Side-chain substitutions in a nanobody against a Chitinophagaceae helix-turn-helix protein

The nanobody covered a surface made up of the N-terminal segment, one helix face and the C-terminal strand of its target, a helix-turn-helix type 11 domain-containing protein from Chitinophagaceae. All structures and binding effects described here came from computation, not from experiment.

Target sequence: MPELGNVFSTIKLYVQDAPSKGFVSFEAIATKAGVSRATLRIHLESLKKMKLITYSATGQCFLTVTKLGMETKQLAVAG

Starting nanobody: QVQLQESGGGLVQAGGSLRLSCAASGSKLSLYLWDWDRQAPGKQRELVATIFKDGETRYADSVKGRFTISRDNAKNTVYLQMNSLKPEDTAVYYCNAFELTSRGYFVLYWGQGTQVTVSS

Here is the predicted structure of the unmutated complex.
Amino acid sequence: MPELGNVFSTIKLYVQDAPSKGFVSFEAIATKAGVSRATLRIHLESLKKMKLITYSATGQCFLTVTKLGMETKQLAVAG
Amino acid sequence: QVQLQESGGGLVQAGGSLRLSCAASGSKLSLYLWDWDRQAPGKQRELVATIFKDGETRYADSVKGRFTISRDNAKNTVYLQMNSLKPEDTAVYYCNAFELTSRGYFVLYWGQGTQVTVSS
């Protein structure tokens, strides 16, 4: 599983279970996904560009998964 | 269906260079982004570099300034130029691609990997 795919799945589970009402801990997400905070930042940018999530890059750590993100499946295809 | 094939790995002395290639074959695609991951023995898989459809790039801190990701749209191929290689760069390198389907889904593809070994 590509690391981006693992991070995205982790985020979806996190927002389903989180009592945070949209506020998130990037440290907690990074820990659950097994990546550094720096790596998580790169993946968050990728997911945002793909329109799968929205998030605040400043201060408030606010994240949502879009309708497209909730409907997107991940398929593992070994080449 | 998309198939990804990595190539260009091998054994190289520390300080040397390698160029990895990742060729996509199969159906014509709206590939949205490509990245390279690597996995060293006993370590977790980690991101190395990302290139987006618009040409924007990102790099892990451990490779920044030494590695360059690029793409050739005509050949459906992505490259990773690795300079100033260190023994710590020894790993299997995987190419990954993300397709945006016409149905609005993203699909993830990855190859079998190519071994890079950097001797001291």
């Amino acid at each position: 599983m590509p690391e981006l795919g693992n991070v995205f799945s982790t985020i979806k589970l996190y927002v389903q279970d989180a009592p945070s009402k949209g506020f998130v801990s990037f440290e907690a997400i990074a820990t659950k996904a097994g990546v550094s905070r720096a790596t998580l930042r790169i993946h968050l940018e990728s997911l945002k560009k793909m329109k799968l999530i929205t998030y605040s890059a400043t201060g408030q750590c606010f994240l949502t998964v879009t309708k497209l993100g909730m409907e997107t499946k991940q398929l593992a295809v070994a080449g | 269906q998309v198939q990804l094939q990595e190539s260009g790995g091998g054994l190289v002395q520390a300080g040397g260079s390698l160029r990895l290639s990742c060729a996509a074959s199969g159906s014509k695609l709206s590939l949205y982004l490509w990245d390279w991951d690597r996995q060293a023995p006993g370590k977790q898989r980690e991101l190395v570099a990302t290139i987006f459809k618009d040409g924007e790039t990102r790099y892990a801190d451990s490779v920044k300034g030494r590695f360059t990701i690029s793409r050739d749209n005509a050949k459906n191929t992505v490259y990773l130029q690795m300079n100033s290689l260190k023994p710590e760069d020894t790993a299997v390198y995987y190419c990954n691609a993300f397709e945006l389907t016409s149905r609005g889904y993203f699909v993830l593809y990855w190859g079998q990997g190519t071994q890079v070994t950097v001797s001291s």

Residues were numbered sequentially along each chain, not by an antibody scheme. In the starting model, CDR1 and CDR2 lay against the target helix carrying Ile42, Ser46, Lys49 and Met50. CDR3 and framework Trp110 followed the target's C-terminal strand, while framework Asp37 and Leu47 formed hydrogen bonds with target Glu3. Each step was built on and compared with the running best, initially the starting nanobody.

Step 1. F52Q replaced a CDR2 ring that rested on target Ser46 and Lys49, and L108E replaced a CDR3 leucine that touched target Pro2 and Gln74. Predicted affinity was lower, and neither substitution was kept. The variant could not be placed reliably on the target. Losing nonpolar packing at either site was a plausible cause.

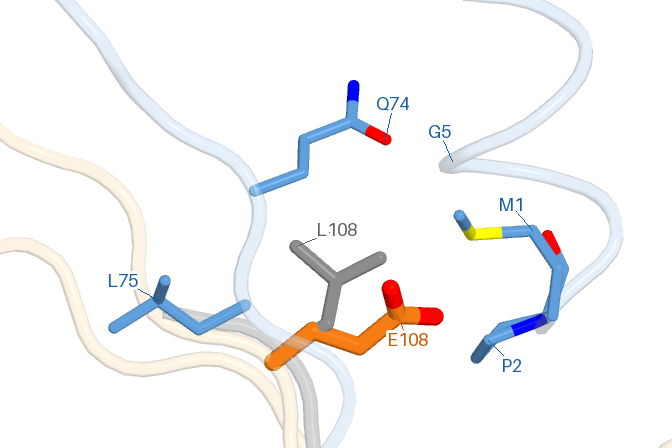
L108E overlaid on the earlier pose near target Pro2 and Gln74, with the old side chain in gray, the new one in orange and target residues in blue. Here and below, any dashes link polar atoms that lie close in one sampled model; the text follows the consensus of the predictions, so the two can differ.

Step 2. L33F enlarged a CDR1 side chain that lay against target Leu4 and Met50. The substitution was predicted to be harmful and was dropped. No dependable pose emerged, but because both residues are hydrophobic, the size or shape of the ring was the likelier problem.

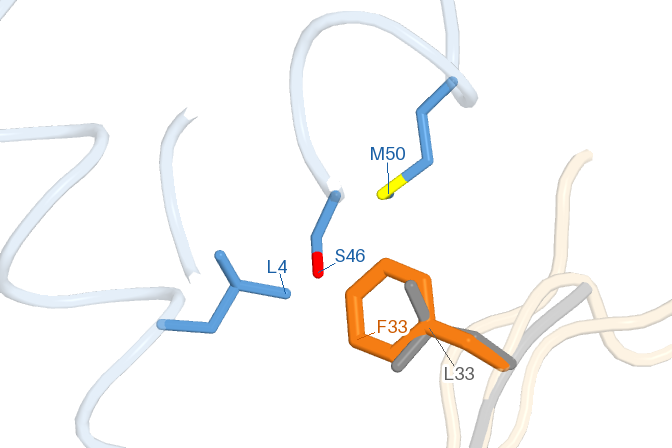
L33F overlaid on the earlier pose, with target Leu4, Ser46 and Met50.

Step 3. F52M alone exchanged the ring beside target Ser46 and Lys49 for a flexible, nonpolar chain. This was expected to hurt binding, so Phe52 stayed. The variant's position on the target was uncertain. The result suggested that hydrophobicity was not enough here and that a flat ring fitted the helix better.

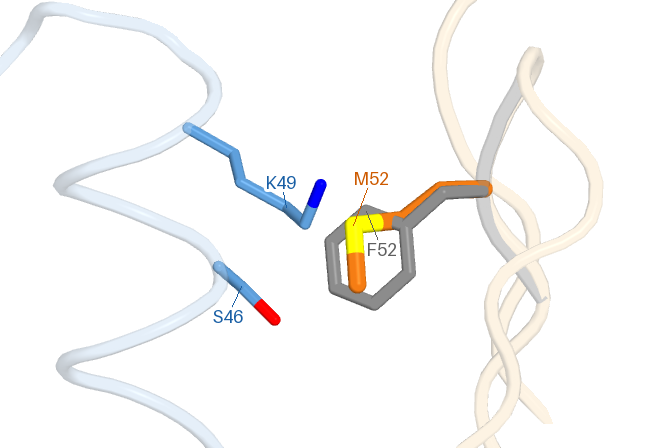
F52M superimposed on the earlier pose beside target Ser46 and Lys49.

Step 4. F98N and F106L removed two CDR3 rings, the first touching target Leu4 and Met50 and the second target Met50 and Leu52. The pair lowered predicted affinity and was discarded. No reliable complex was obtained. A polar asparagine may have been a poor match for this hydrophobic patch, although this step could not separate the two substitutions.

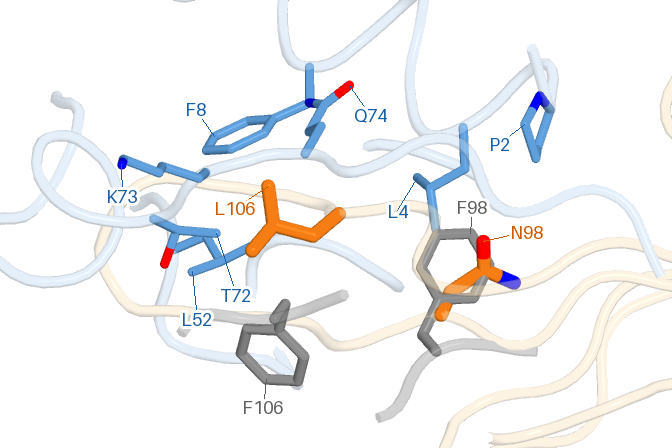
F98N and F106L overlaid on the earlier pose near target Pro2, Leu4, Phe8 and Leu52.

Step 5. Y32N shortened a CDR1 residue that touched target Met50 and hydrogen-bonded to the backbone of target Lys49. Predicted affinity was much higher, and the variant became the running best. Asn32 kept the Met50 contact without the hydrogen bond. Elsewhere, binder Arg58 gained a salt bridge with target Glu45, and binder Leu47 lost its backbone bond to target Glu3. The smaller residue may have let the nanobody settle differently against the helix, since the contacts at position 32 did not themselves explain the gain.

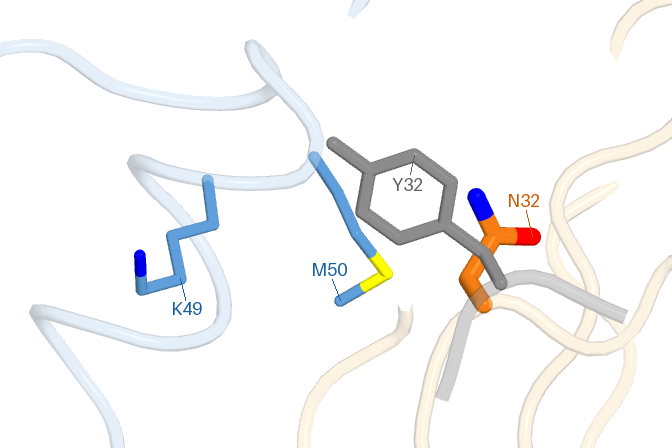
Y32N beside target Lys49 and Met50.

Step 6. L33F was made again, now alongside Asn32, where Leu33 touched target Leu4, Ser46 and Met50. It was predicted to be very harmful, and the leucine was retained. Once more the pose was uncertain. Losses in both backgrounds suggested that this site had little room for a bulkier residue.

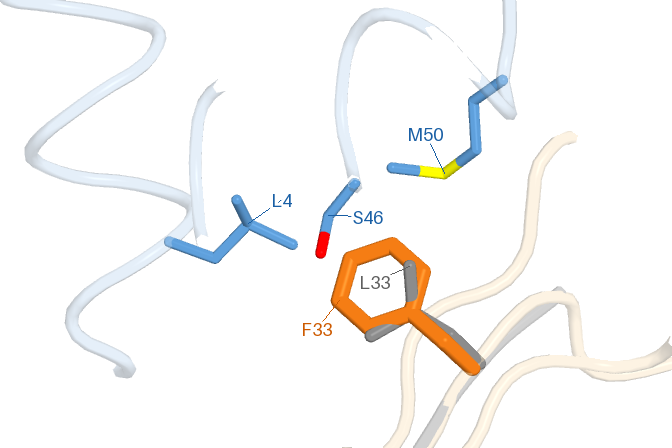
L33F superimposed on the earlier pose among target Leu4, Ser46 and Met50.

Step 7. K28I in CDR1, T50R in CDR2 and E99L in CDR3 were combined. Thr50 only grazed target Ile42 and Ser46, and the other two had no consistent contact with the target. The combination was expected to help, and all three were carried forward. Arg50 reached target Leu4 and hydrogen-bonded to target His43 and Ser46, whereas Ile28 and Leu99 still made no lasting contact. Binder Asp37 and Leu47 regained their bonds to target Glu3, while binder Leu33, Phe106 and Trp110 each lost some packing. Arginine's reach and hydrogen-bond donors offered the most visible explanation, but its contribution was not isolated.

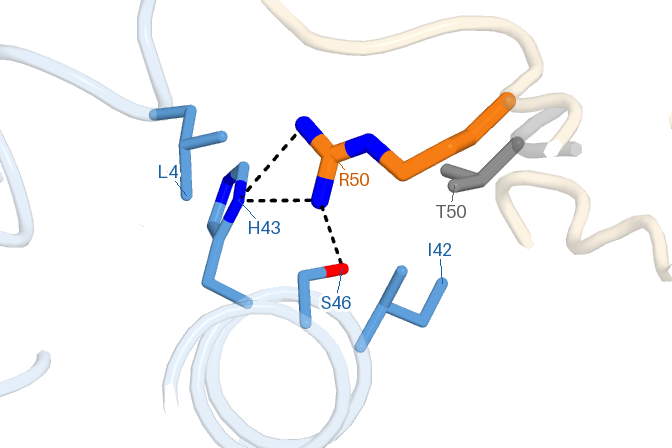
T50R with target Leu4, Ile42, His43 and Ser46.

Step 8. L108G removed the side chain lying on target Pro2 and Gln74, at a residue whose backbone paired with target Leu75 and Val77. Predicted affinity fell, and Leu108 stayed. Gly108 preserved the backbone pairing but lost the packing. The bonds to target Glu3 also disappeared, and binder Trp110 traded its backbone bond with target Val77 for a packing contact. The leucine probably helped to fill the space between the target's N-terminus and strand.

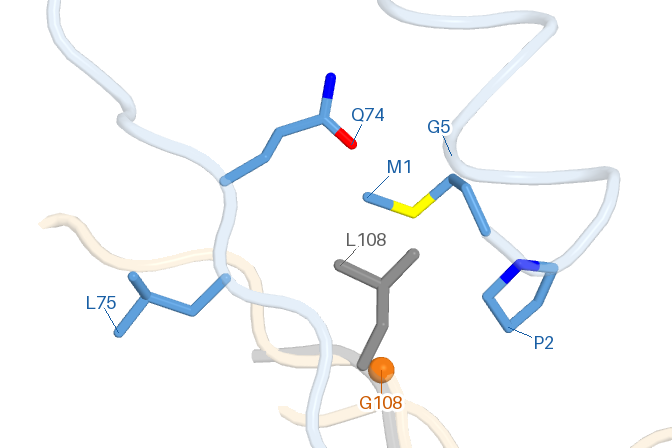
L108G near target Pro2, Gln74 and Leu75.

Step 9. V107N and L108Y altered adjacent CDR3 residues, of which Val107 touched target Leu75 and Leu108 touched target Pro2 and Gln74. Together they were expected to hurt, and both were set aside. Asn107 contacted target Val77 instead of Leu75. Tyr108 kept the leucine's contacts and added target Met1, but binder Trp110 lost its backbone bond to Val77. Either a polar residue on this nonpolar stretch or the larger ring may have disturbed the strand pairing.

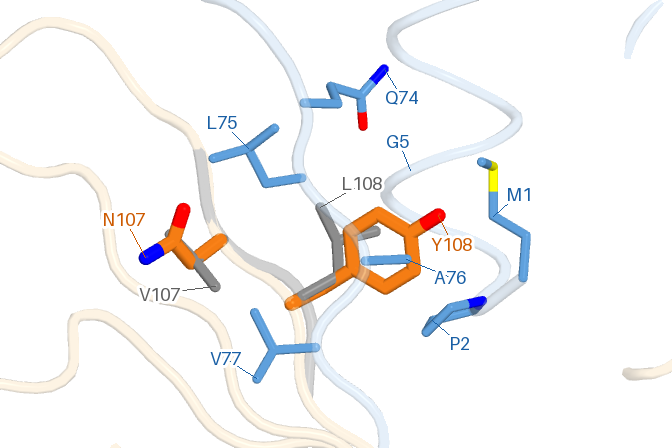
V107N and L108Y with target Met1, Pro2, Gln74, Leu75 and Val77.

Step 10. R50I replaced the arginine that touched target Leu4 and bonded to His43 and Ser46, while G104D added an acid where the CDR3 backbone paired with target Lys73. Predicted affinity was much lower, leaving the running best unchanged. Ile50 touched only target Ile42. Asp104 kept the backbone bond but sat close to target Glu71, and binder Asp37 lost its bond to target Glu3. Both the missing hydrogen bonds and repulsion between the acids could have contributed.

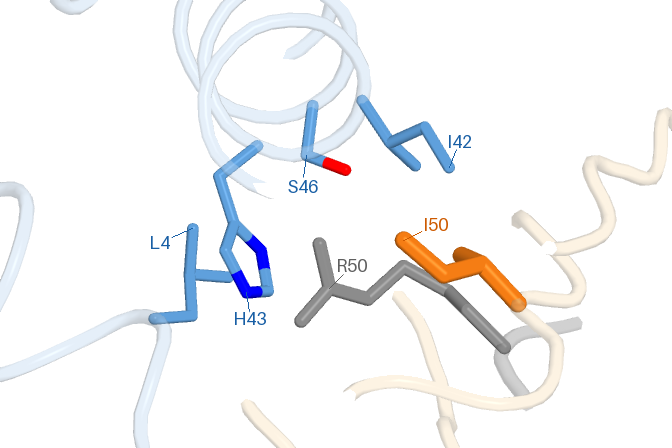
R50I with target Leu4, Ile42, His43 and Ser46.

Step 11. F52T was paired with F106E. Phe52 lay on target Ser46 and Lys49, while Phe106 sat among target Leu4, Phe8, Met50 and Gln74, its backbone bonded to target Lys73 and Leu75. The pair was predicted to be strongly harmful and was not adopted. New contacts could not be assigned with confidence. Burying a carboxylate among nonpolar residues is usually costly, and losing the ring at 52 may have added to the penalty.

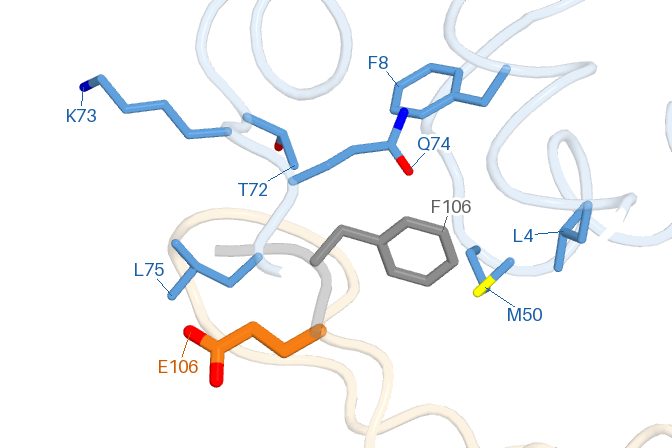
F106E overlaid on the earlier pose among target Leu4, Phe8, Met50 and Gln74.

Step 12. F52Y added a hydroxyl to the ring on target Ser46 and Lys49, and V107W enlarged the side chain on target Leu75. These substitutions were predicted to be helpful, and both entered the running best. Tyr52 kept its packing and gained a hydrogen bond to Ser46, while Trp107 covered target Val77 as well as Leu75. Binder Leu100 also reached target Met50, although binder Asp54 lost its salt bridge to Lys49 and binder Phe106 its contact with target Leu4. The gain could have come from the new hydrogen bond, the broader nonpolar contact or both.

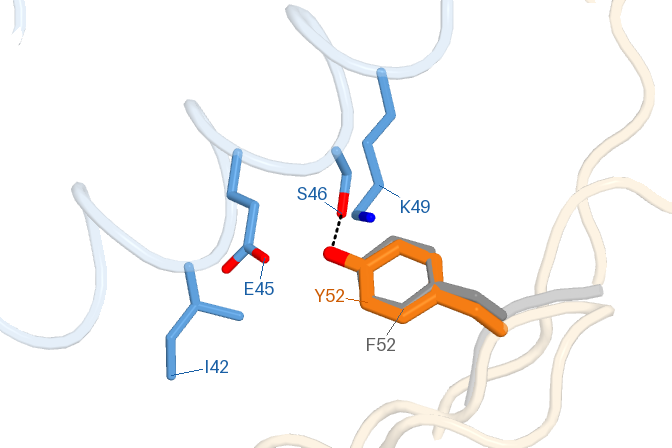
F52Y beside target Ile42, Glu45, Ser46 and Lys49.

Step 13. Y52R, R58K and F106E were made together. Tyr52 contacted target Ser46 and Lys49, Arg58 lay on target Ile42 and paired with Glu45, and Phe106 touched target Phe8, Met50 and Gln74. The set was expected to hurt greatly and was rejected. Without a trustworthy pose the cause remained open, although replacing two interface rings with charged residues seemed a likely contributor.

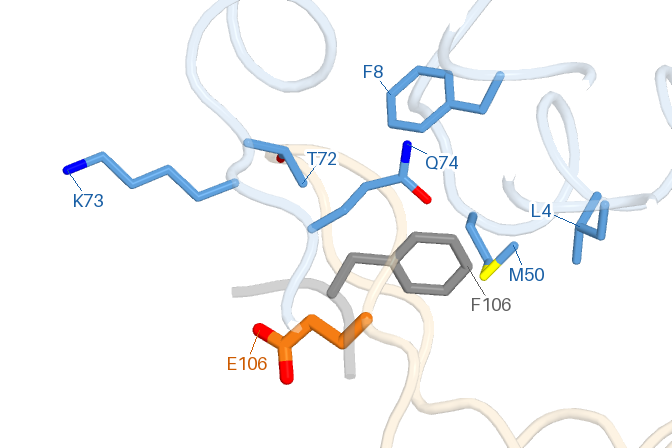
F106E superimposed on the earlier pose near target Phe8, Met50 and Gln74.

Step 14. Y52S and F106E changed the same two rings, one on target Ser46 and Lys49 and the other on target Phe8, Met50 and Gln74. Predicted affinity was far lower, so both rings were kept. The binding geometry was again unresolved. Leaving Arg58 intact had not prevented the loss, which was consistent with a need for a ring at 52, a nonpolar residue at 106 or both.

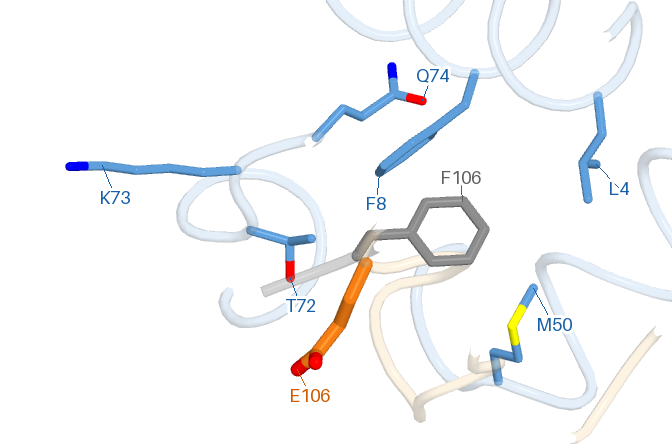
F106E laid over the earlier pose, with target Leu4, Phe8, Met50 and Gln74.

Step 15. R58Y replaced the CDR2 arginine that rested on target Ile42 and formed a salt bridge with target Glu45. This single substitution was predicted to be very harmful, and Arg58 remained. Tyr58 still touched Ile42 but could not supply the charge. The bonds to target Glu3 and the contact of binder Leu47 with target Thr39 were also lost, and a restored salt bridge from binder Asp54 to target Lys49 did not compensate. A positive charge opposite Glu45 therefore appeared important.

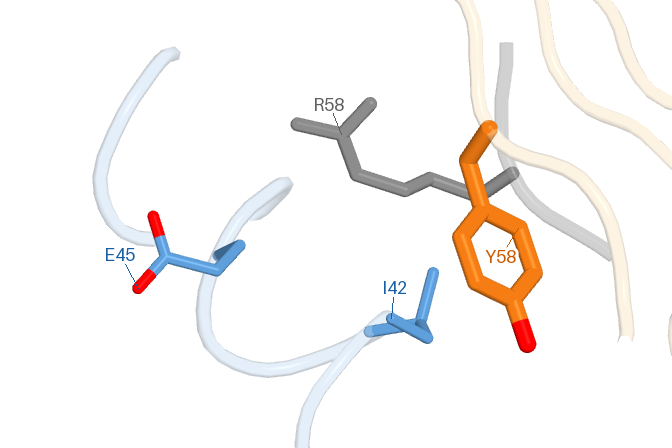
R58Y beside target Ile42 and Glu45.

Step 16. L33W, R50N and Y59P were combined. Leu33 touched target Leu4, Arg50 contacted target Leu4, Ile42, His43 and Ser46, and Tyr59 in CDR2 merely brushed Ile42. Predicted affinity dropped sharply, and none was kept. The variant had no well-defined placement. Crowding at 33, shorter reach at 50 and backbone strain from proline were all possible causes.

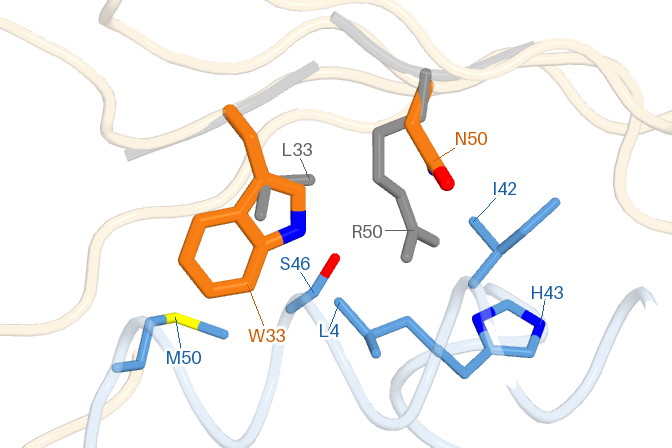
L33W and R50N overlaid on the earlier pose near target Leu4, Ile42, His43, Ser46 and Met50.

Step 17. F106L alone replaced the ring lying against target Phe8, Met50 and Gln74. It was predicted to be harmless but brought no clear gain, so the running best kept Phe106. Leu106 retained the Phe8 contact and the backbone bonds to target Lys73 and Leu75, while losing Met50 and Gln74. A smaller hydrophobic residue thus seemed sufficient. This pointed toward F98N as the cause of the loss in step 4, although the background differed.

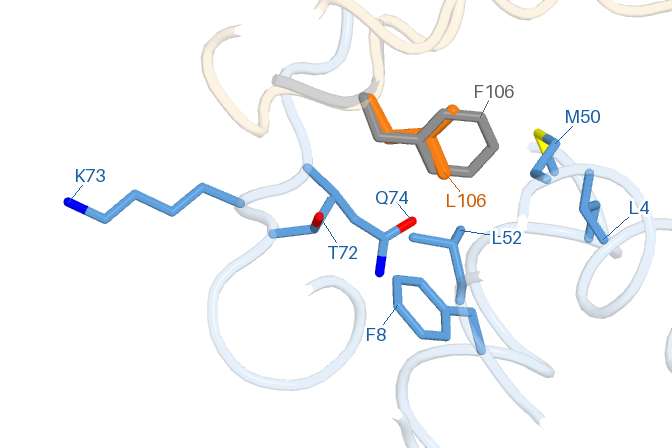
F106L among target Leu4, Phe8, Met50 and Gln74.

The best design overall was the one from step 12, carrying K28I, Y32N, T50R, F52Y, E99L and V107W. Its predicted affinity was much higher than that of the starting nanobody, and its interface was modelled with moderate confidence.

Final nanobody: QVQLQESGGGLVQAGGSLRLSCAASGSILSLNLWDWDRQAPGKQRELVARIYKDGETRYADSVKGRFTISRDNAKNTVYLQMNSLKPEDTAVYYCNAFLLTSRGYFWLYWGQGTQVTVSS

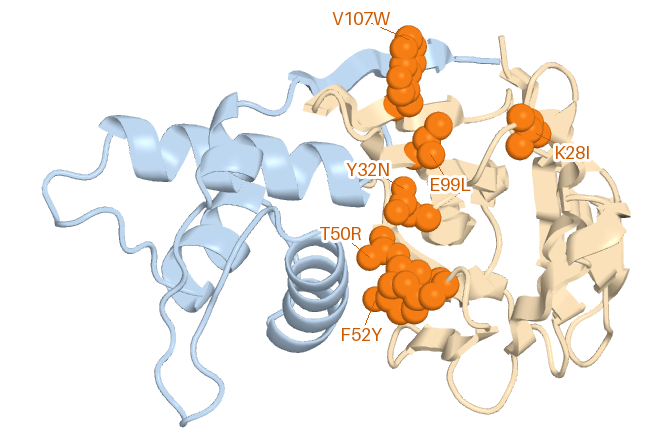
The final complex, with the target in pale blue, the binder in pale orange and side chains that differ from the start as orange spheres.

Along the target helix, the predictions favored binder Arg58 opposite target Glu45, the smaller asparagine over tyrosine at 32, and leucine over a ring at 33. Each preference was supported by a single substitution, as was an aromatic ring over methionine at 52. Arg50 and Tyr52 added hydrogen bonds to the helix's polar residues, though both arrived with other substitutions.

Along the target's C-terminal strand, the predictions favored backbone pairing through binder residues 104, 106, 108 and 110, supported by nonpolar side chains: phenylalanine or leucine at 106, leucine at 108 and possibly tryptophan at 107. They argued most directly against added bulk at 33, loss of the charge at 58 and removal of the side chain at 108. On the weaker evidence of combined substitutions, they also disfavored shorter residues in place of Arg50, asparagine at 98 or 107, and acids at 104, 106 or 108.